# Fitting a helical minibinder to a dehydratase subunit

A surface that mixes nonpolar and charged side chains poses a double problem: a binder must cover the nonpolar parts closely while finding tolerable neighbours for the charges. The site studied here, on the small subunit of 3-isopropylmalate dehydratase from Clostridia, was such a surface. Its leucines, isoleucines and phenylalanines lay among arginines and glutamates.

Target sequence: MVPIFRGKVWKFGDNVDTGQILPGQYLTLTDPHELAQHAMESIRPGFASLVQPGDLIVAGHNFGTGSSREHAAKALKYAGIAAVLAESIARIFFRNAFNIGMAAIPVKGISSMVTEGDWLEIDLHQGIVINLTTGRYISFAPLPSVMLAILAEGGIIPYTTKLLTQERGINV

Starting binder sequence: MEELLSVILEIQRELRGKISEEDFKDMLDDLADAMVRIYYKNKPGVTQEILKEAIERLRDRAREALKRQ

Modelled complex:
């Protein structure tokens, strides 16, 4: 993903846990595109069919609590969500999203400045969110260059693979 | 954070073919976890503690992975 991007907001409240993001009955699915079809279905019916590539989630406190499994983050990414912004985000959910190249950023105060359907511009390098619909803005802790590079490659595995391939690209 | 990358790349260069892909993936998960912890804490002193712990953990995992081959 690029460090500066724009998207339309899907807004949720507090305590959206991994079971609400992806119901437990789907944890046996291995195809990310099948997981995506069920994203948020228990709390927002039709989400997967309505979400557009590049859309954003804005949520309240404790987003992504519950299971440490990657299924919830995969479901959101493959449904087309570019990033999640929330008042607070469970550390394990952040890691799982980061591992697959999706940004999940805690932004204190984001819920009060965003309404569903608003357009945001996010600058991960500078740590700024601009609400393009209202003109309001808010800052957050900028992502370090290494984390930006990992997101750009689609996660930690593709990033380290690229680095190791470049080292071996001299005739090996 | 760059220190963690240097350690994991060194481990891969030295131990490639000697450890399983699953063991290496576990090390990458530890790396990602450490980076996220550093970002969440956002304090220099805590950052150095997290770095030291993560580097030691990566090296311990490398030693354990070699014993399993």
């Amino acid at each position: 993903m690029v460090p500066i991007f724009r998207g339309k907001v899907w807004k949720f409240g507090d305590n959206v846990d991994t079971g609400q993001i992806l119901p437990g009955q789907y944890l046996t699915l291995t195809d990310p595109h099948e997981l995506a079809q069920h994203a948020m279905e228990s709390i927002r019916p039709g989400f997967a069919s309505l979400v557009q590539p590049g859309d954003l989630i804005v949520a309240g406190h404790n987003f992504g609590t519950g299971s440490s499994r990657e299924h919830a983050a995969k479901a959101l990414k493959y449904a087309g969500i570019a990033a999640v912004l929330a008042e607070s985000i469970a550390r394990i959910f952040f890691r799982n999203a980061f591992n697959i190249g999706m940004a999940a950023i805690p932004v204190k105060g984001i819920s009060s400045m965003v309404t569903e359907g608003d357009w945001l511009e996010i600058d991960l390098h500078q740590g700024i969110v601009i609400n393009l619909t209202t003109g309001r803005y808010i800052s957050f802790a900028p992502l370090p260059s290494v984390m930006l590079a990992i997101l750009a490659e689609g996660g930690i595995i593709p990033y380290t693979t690229k680095l190791l391939t470049q080292e071996r690209g001299i005739n090996v | 954070m760059e220190e963690l990358l240097s350690v994991i790349l060194e481990i891969q260069r030295e131990l490639r073919g000697k450890i399983s892909e699953e063991d290496f993936k576990d090390m990458l998960d530890d790396l990602a976890d450490a980076m996220v912890r550093i970002y969440y804490k956002n304090k220099p002193g805590v950052t150095q503690e997290i770095l030291k712990e993560a580097i030691e953990r990566l090296r311990d995992r490398a030693r354990e992975a070699l014993k399993r081959q």

The binder had 69 residues. Below, positions up to 69 belong to the binder, and every higher number belongs to the target. Binder helix 1 lay along target Y159, L163 and L164, while helix 2 ran from I157 across F98 and R95 to F94.

Nothing was measured experimentally; all structures and binding effects were computational predictions. Each mutant was built from the best design so far, called the baseline, and compared with it.

## The charged edges

Binding after L9M and R37E was predicted to be about the same. On helix 1, M9 kept the leucine's contacts with target L163 and L164 and added T160. On helix 2, E37 removed a positive charge beside target R91 but hardly reached that arginine. D33 traded its salt bridge with R91 for one with R95, which D29 also engaged. These rearrangements brought no clear benefit, and the starting design remained the baseline.

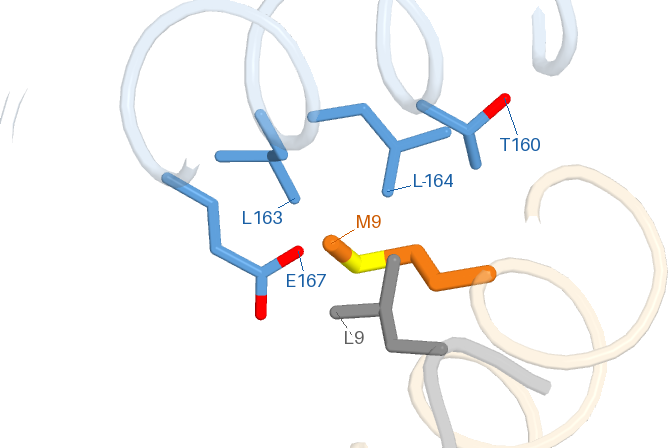
L9M beside target T160, L163, L164 and E167, with the old side chain gray, the new one orange and target residues blue. Throughout, dashed lines are the polar contacts of just the one model drawn; the text counts only contacts that most of the models share.

Q12D and A32S strengthened predicted binding to the target. D12, on helix 1, still rested against target L164 and now formed a salt bridge with R168. S32, on helix 2, kept the alanine's packing against R95 and F98, while its hydroxyl allowed a hydrogen bond to N99. Each swap added a polar partnership with no extra bulk or very little, so either could have contributed. Both entered the baseline.

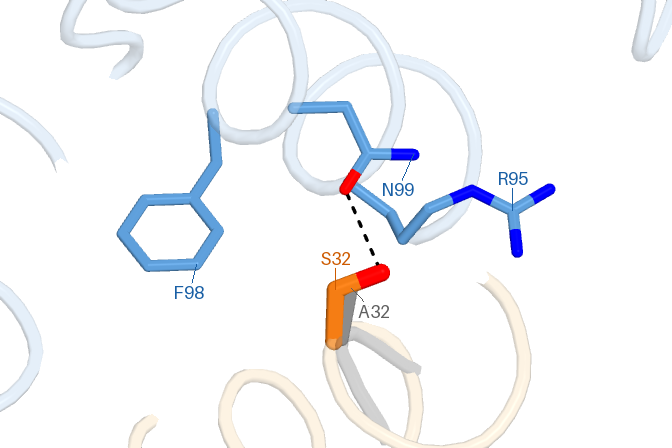
A32S beside target R95, F98 and N99.

## The middle of helix 2 and the face of helix 1

The pair S32R and M35A seemed to hurt predicted binding badly. No reliable bound arrangement emerged, so any explanation rested on the old contacts. Arginine put a long cation where serine had fitted against target R95, and alanine removed most of the side chain that had covered F98 and I150. The baseline stood.

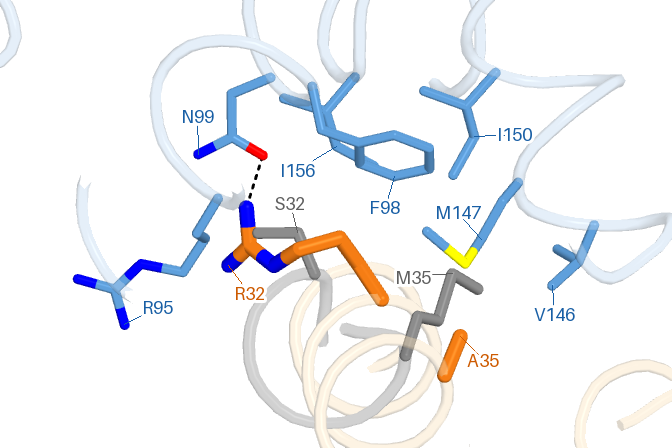
S32R and M35A near target R95, F98, N99 and I150.

Next, M35F, R37L and Y39H were examined, all on helix 2. Predicted binding was greatly diminished. F35 touched target V146, M147 and I150 but no longer F98, while L37 still leaned on R91. H39 kept the tyrosine's packing partners yet lost its hydrogen bond to the backbone of A141. The mutant was dropped, with no single swap isolated as the cause.

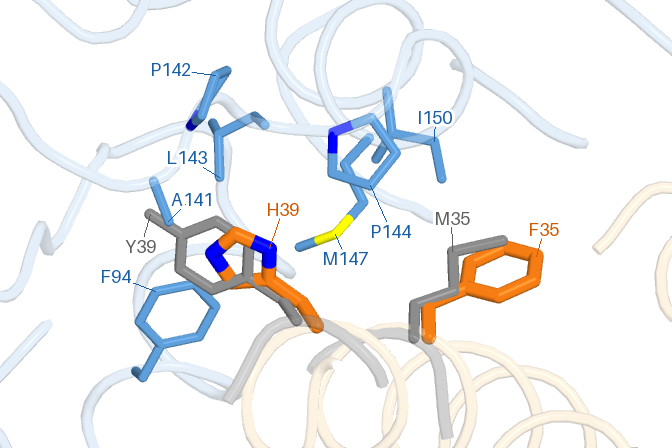
Y39H and M35F near target F94, A141, L143, M147 and I150.

In the presence of L9M and R16S, modelled binding appeared enhanced. R16, in the loop after helix 1, had held its positive charge close to target R168, whereas serine made no lasting contact. M9 retained L163 but left L164 and E167. Relief of repulsion was a plausible reason for the gain, although the swaps were not separated. Both joined the baseline.

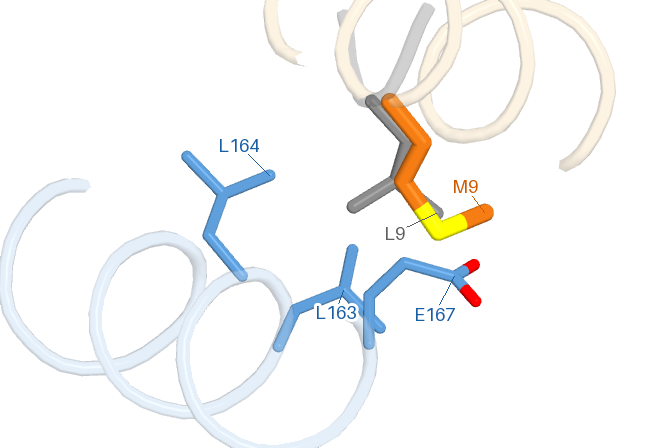
L9M beside target L163, L164 and E167.

Binding after L5F and S32E was predicted to be much weaker. On helix 1, F5 reached beyond target Y159 and L163 to V146, I150 and I156. E32 formed a salt bridge with R95, but it gave up F98, and both it and D29 lacked the earlier hydrogen bonds to N99. The larger side chains may have disturbed a close fit despite their new contacts. Neither was kept.

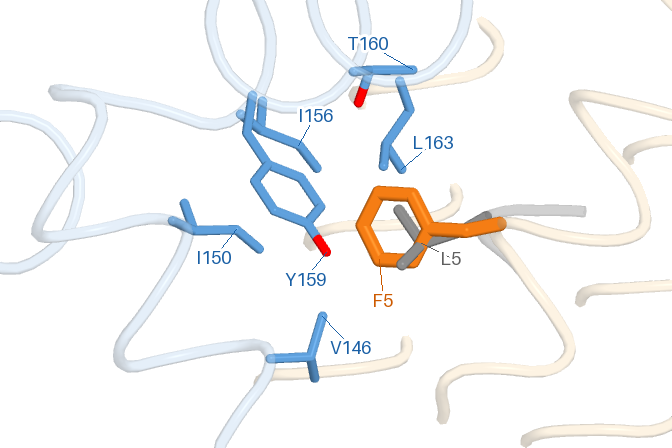
L5F among target V146, I150, I156, Y159 and L163.

## The tyrosines at the end of helix 2

I8V and Y40K sharply weakened predicted binding. I8 had only grazed target L164, and valine lost even that. Y40 had hydrogen-bonded to the backbone of I89 and packed against R91, F94 and P106. Lysine held none of these, and the binder shifted on the target. Exchanging a well-seated ring for a cation near R91 was the likelier cause. The baseline was retained.

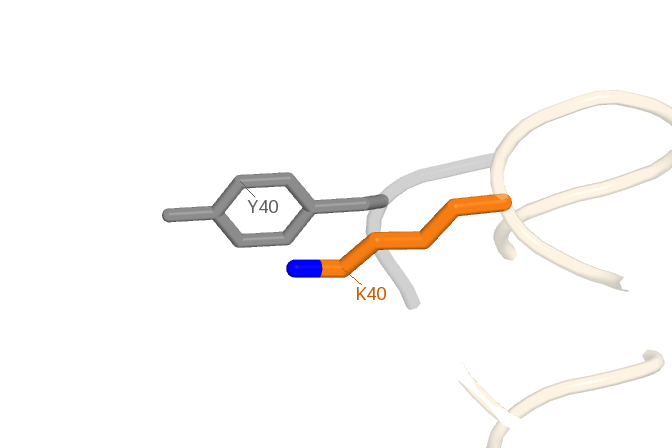
Y40K, with the old binder laid onto the new pose and no target residue close enough to be drawn.

The combination of E2Q and Y39H seemed very harmful to computed binding and was discarded. Position 2 lost only a marginal contact with target V146. H39 again lacked the hydrogen bond to A141, and this time it lost F94 as well. The repeated loss suggested that the shorter histidine could not reach where the tyrosine hydroxyl had.

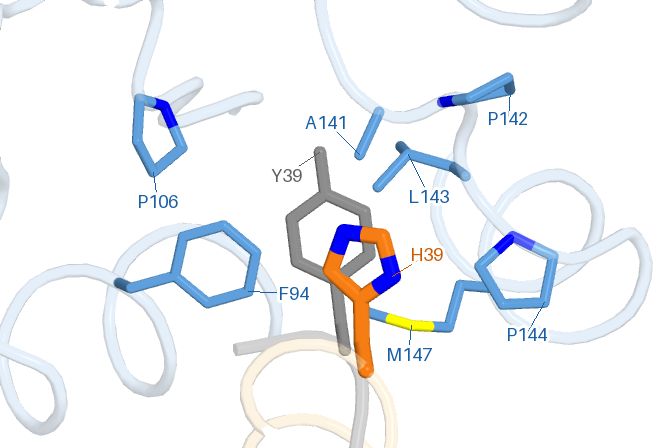
Y39H near target F94, A141, L143, P144 and M147.

## The nonpolar contacts

Here F24V and M35L were examined. Predicted binding was much diminished. Valine, on helix 2, no longer reached target L164, and L35 only brushed F98, V146, M147 and I150. Leucine is nonpolar like methionine, but it is shorter and branched, so shape probably mattered as well as hydrophobicity. Neither swap was carried forward.

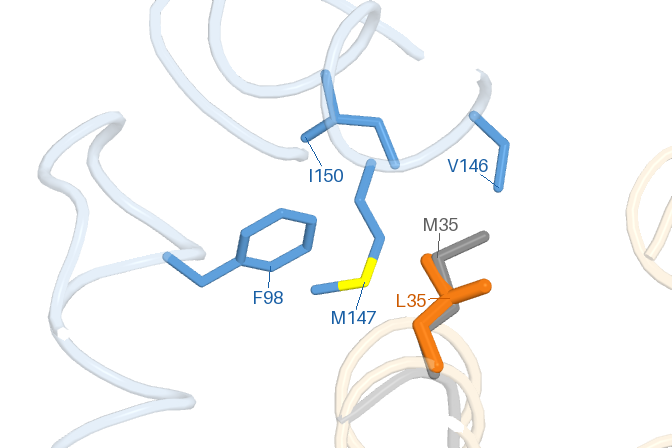
M35L near target F98, V146, M147 and I150.

With F24Q and V36L present, modelled binding appeared greatly diminished. Q24 also lost target L164. On helix 2, L36 kept F94 and R95 but exchanged R91 for F98, and Y40 lost its packing on R91. The longer side chain may have disturbed its neighbour, though the missing ring at 24 could equally have been responsible. The baseline was unchanged.

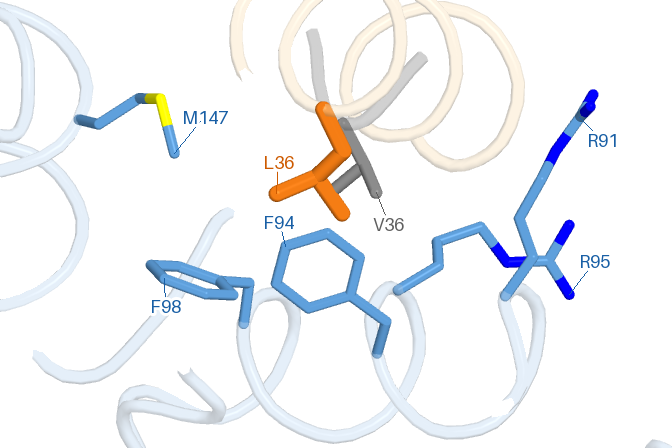
V36L near target R91, F94, R95 and F98.

Binding after M1H and I8L was expected to be far weaker. The terminal methionine had covered target P144, V146 and M147, whereas the more polar histidine merely grazed Y159. L8 found T160, but L5 lost Y159 and M9 lost L163, suggesting that helix 1 had become poorly seated. This mutant was set aside.

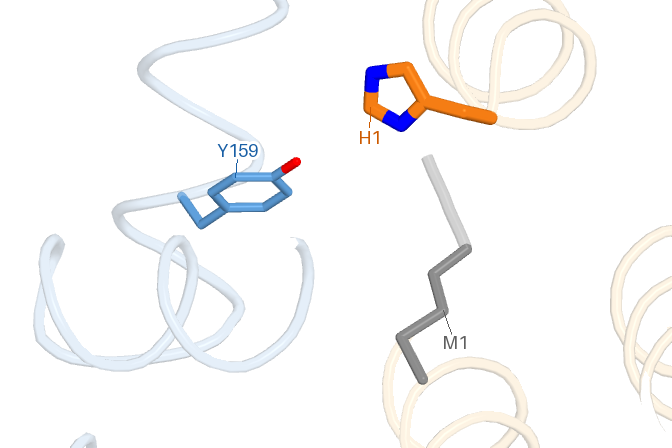
M1H near target Y159, with the old binder laid onto the new pose.

L28M and M35K greatly weakened predicted binding and were not kept. M28 preserved the leucine's contacts with target I156, I157 and T160. K35 abandoned F98 and I150 and scarcely met V146, while M1 lost its neighbouring contacts. A charge introduced into this nonpolar patch was the more probable cause.

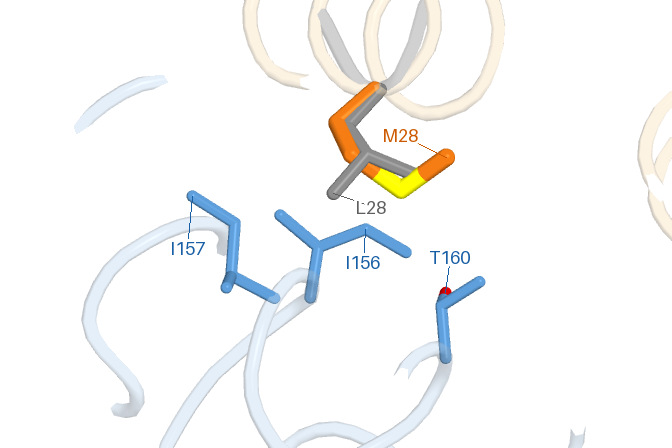
L28M beside target I156, I157 and T160.

## The face opposite R91 and R95

S32W and V36F seemed severely detrimental to predicted binding. The model could not place the binder with confidence. Both positions had held small side chains directly against target R95, so there was presumably too little room for aromatic rings. The baseline stood.

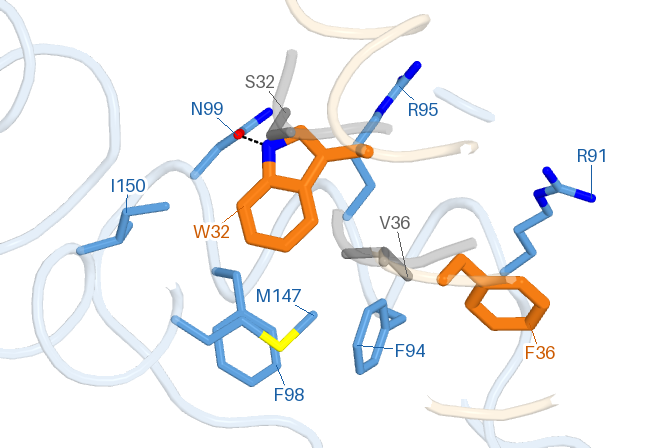
S32W and V36F near target R91, F94, R95 and F98.

Next, M1Y, S32E and D33E were examined. Predicted binding was greatly diminished, again without a dependable pose. The swaps altered the nonpolar contact at the terminus, the serine bonded to target N99 and the aspartate paired with R91. Glutamates might seem suited to nearby arginines, but position 32 had fared poorly in every mutant that enlarged it beyond serine. None of the swaps was adopted.

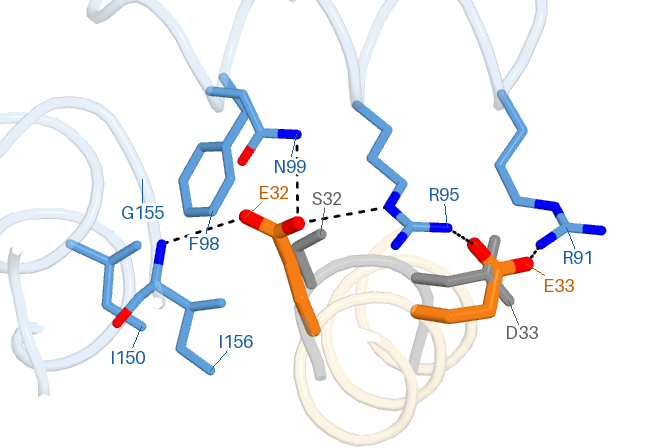
S32E and D33E near target R91, R95, F98 and N99.

In the presence of M27I, R37E and L58M, modelled binding appeared enhanced. Positions 27, on helix 2, and 58, on helix 3, had no lasting target contact before or after. E37 removed the like charge beside R91 while hardly touching it. D29 and D33 paired with R95, and S16 gained a hydrogen bond to R168. Because R37E had earlier belonged to a neutral mutant, the contacts did not establish which swap helped. All three entered the baseline.

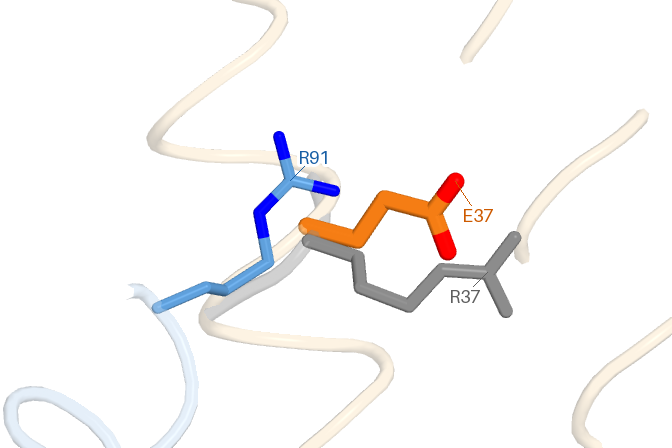
R37E beside target R91.

## The interface as a whole

That last mutant was the best overall. It carried L9M, Q12D, R16S, M27I, A32S, R37E and L58M, its interface was confidently modelled, and it was predicted to bind far better than the starting design.

Final binder sequence: MEELLSVIMEIDRELSGKISEEDFKDILDDLSDAMVEIYYKNKPGVTQEILKEAIERMRDRAREALKRQ

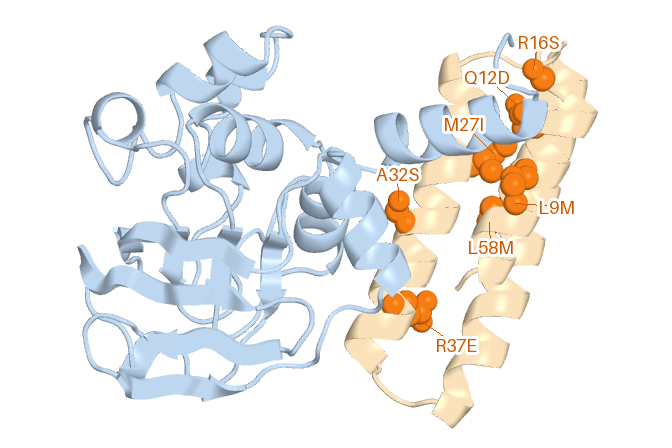
The final complex, with the target pale blue, the binder pale orange and side chains that differ from the start shown as orange spheres.

Since swaps always came in groups, preferences at single positions remained inferences. The predictions favored methionine at binder position 35, against target F98, V146, M147 and I150, with nonpolar support from M1, L5, M9, F24 and L28. They favored tyrosines at 39 and 40, which combined ring packing with hydrogen bonds to the backbones of A141 and I89. Close to R95, they favored small side chains: serine at 32, bonded to N99, and valine at 36.

Around this core, the predictions favored acidic or small polar residues facing the target's arginines, with D12 and S16 at R168 and D29 and D33 at R95, while binder R13 paired with E167. The features to avoid were bulk at 32 and 36, a charge or altered shape at 35, loss of the rings at 24, 39 and 40, and probably positive charges beside R168 and R91.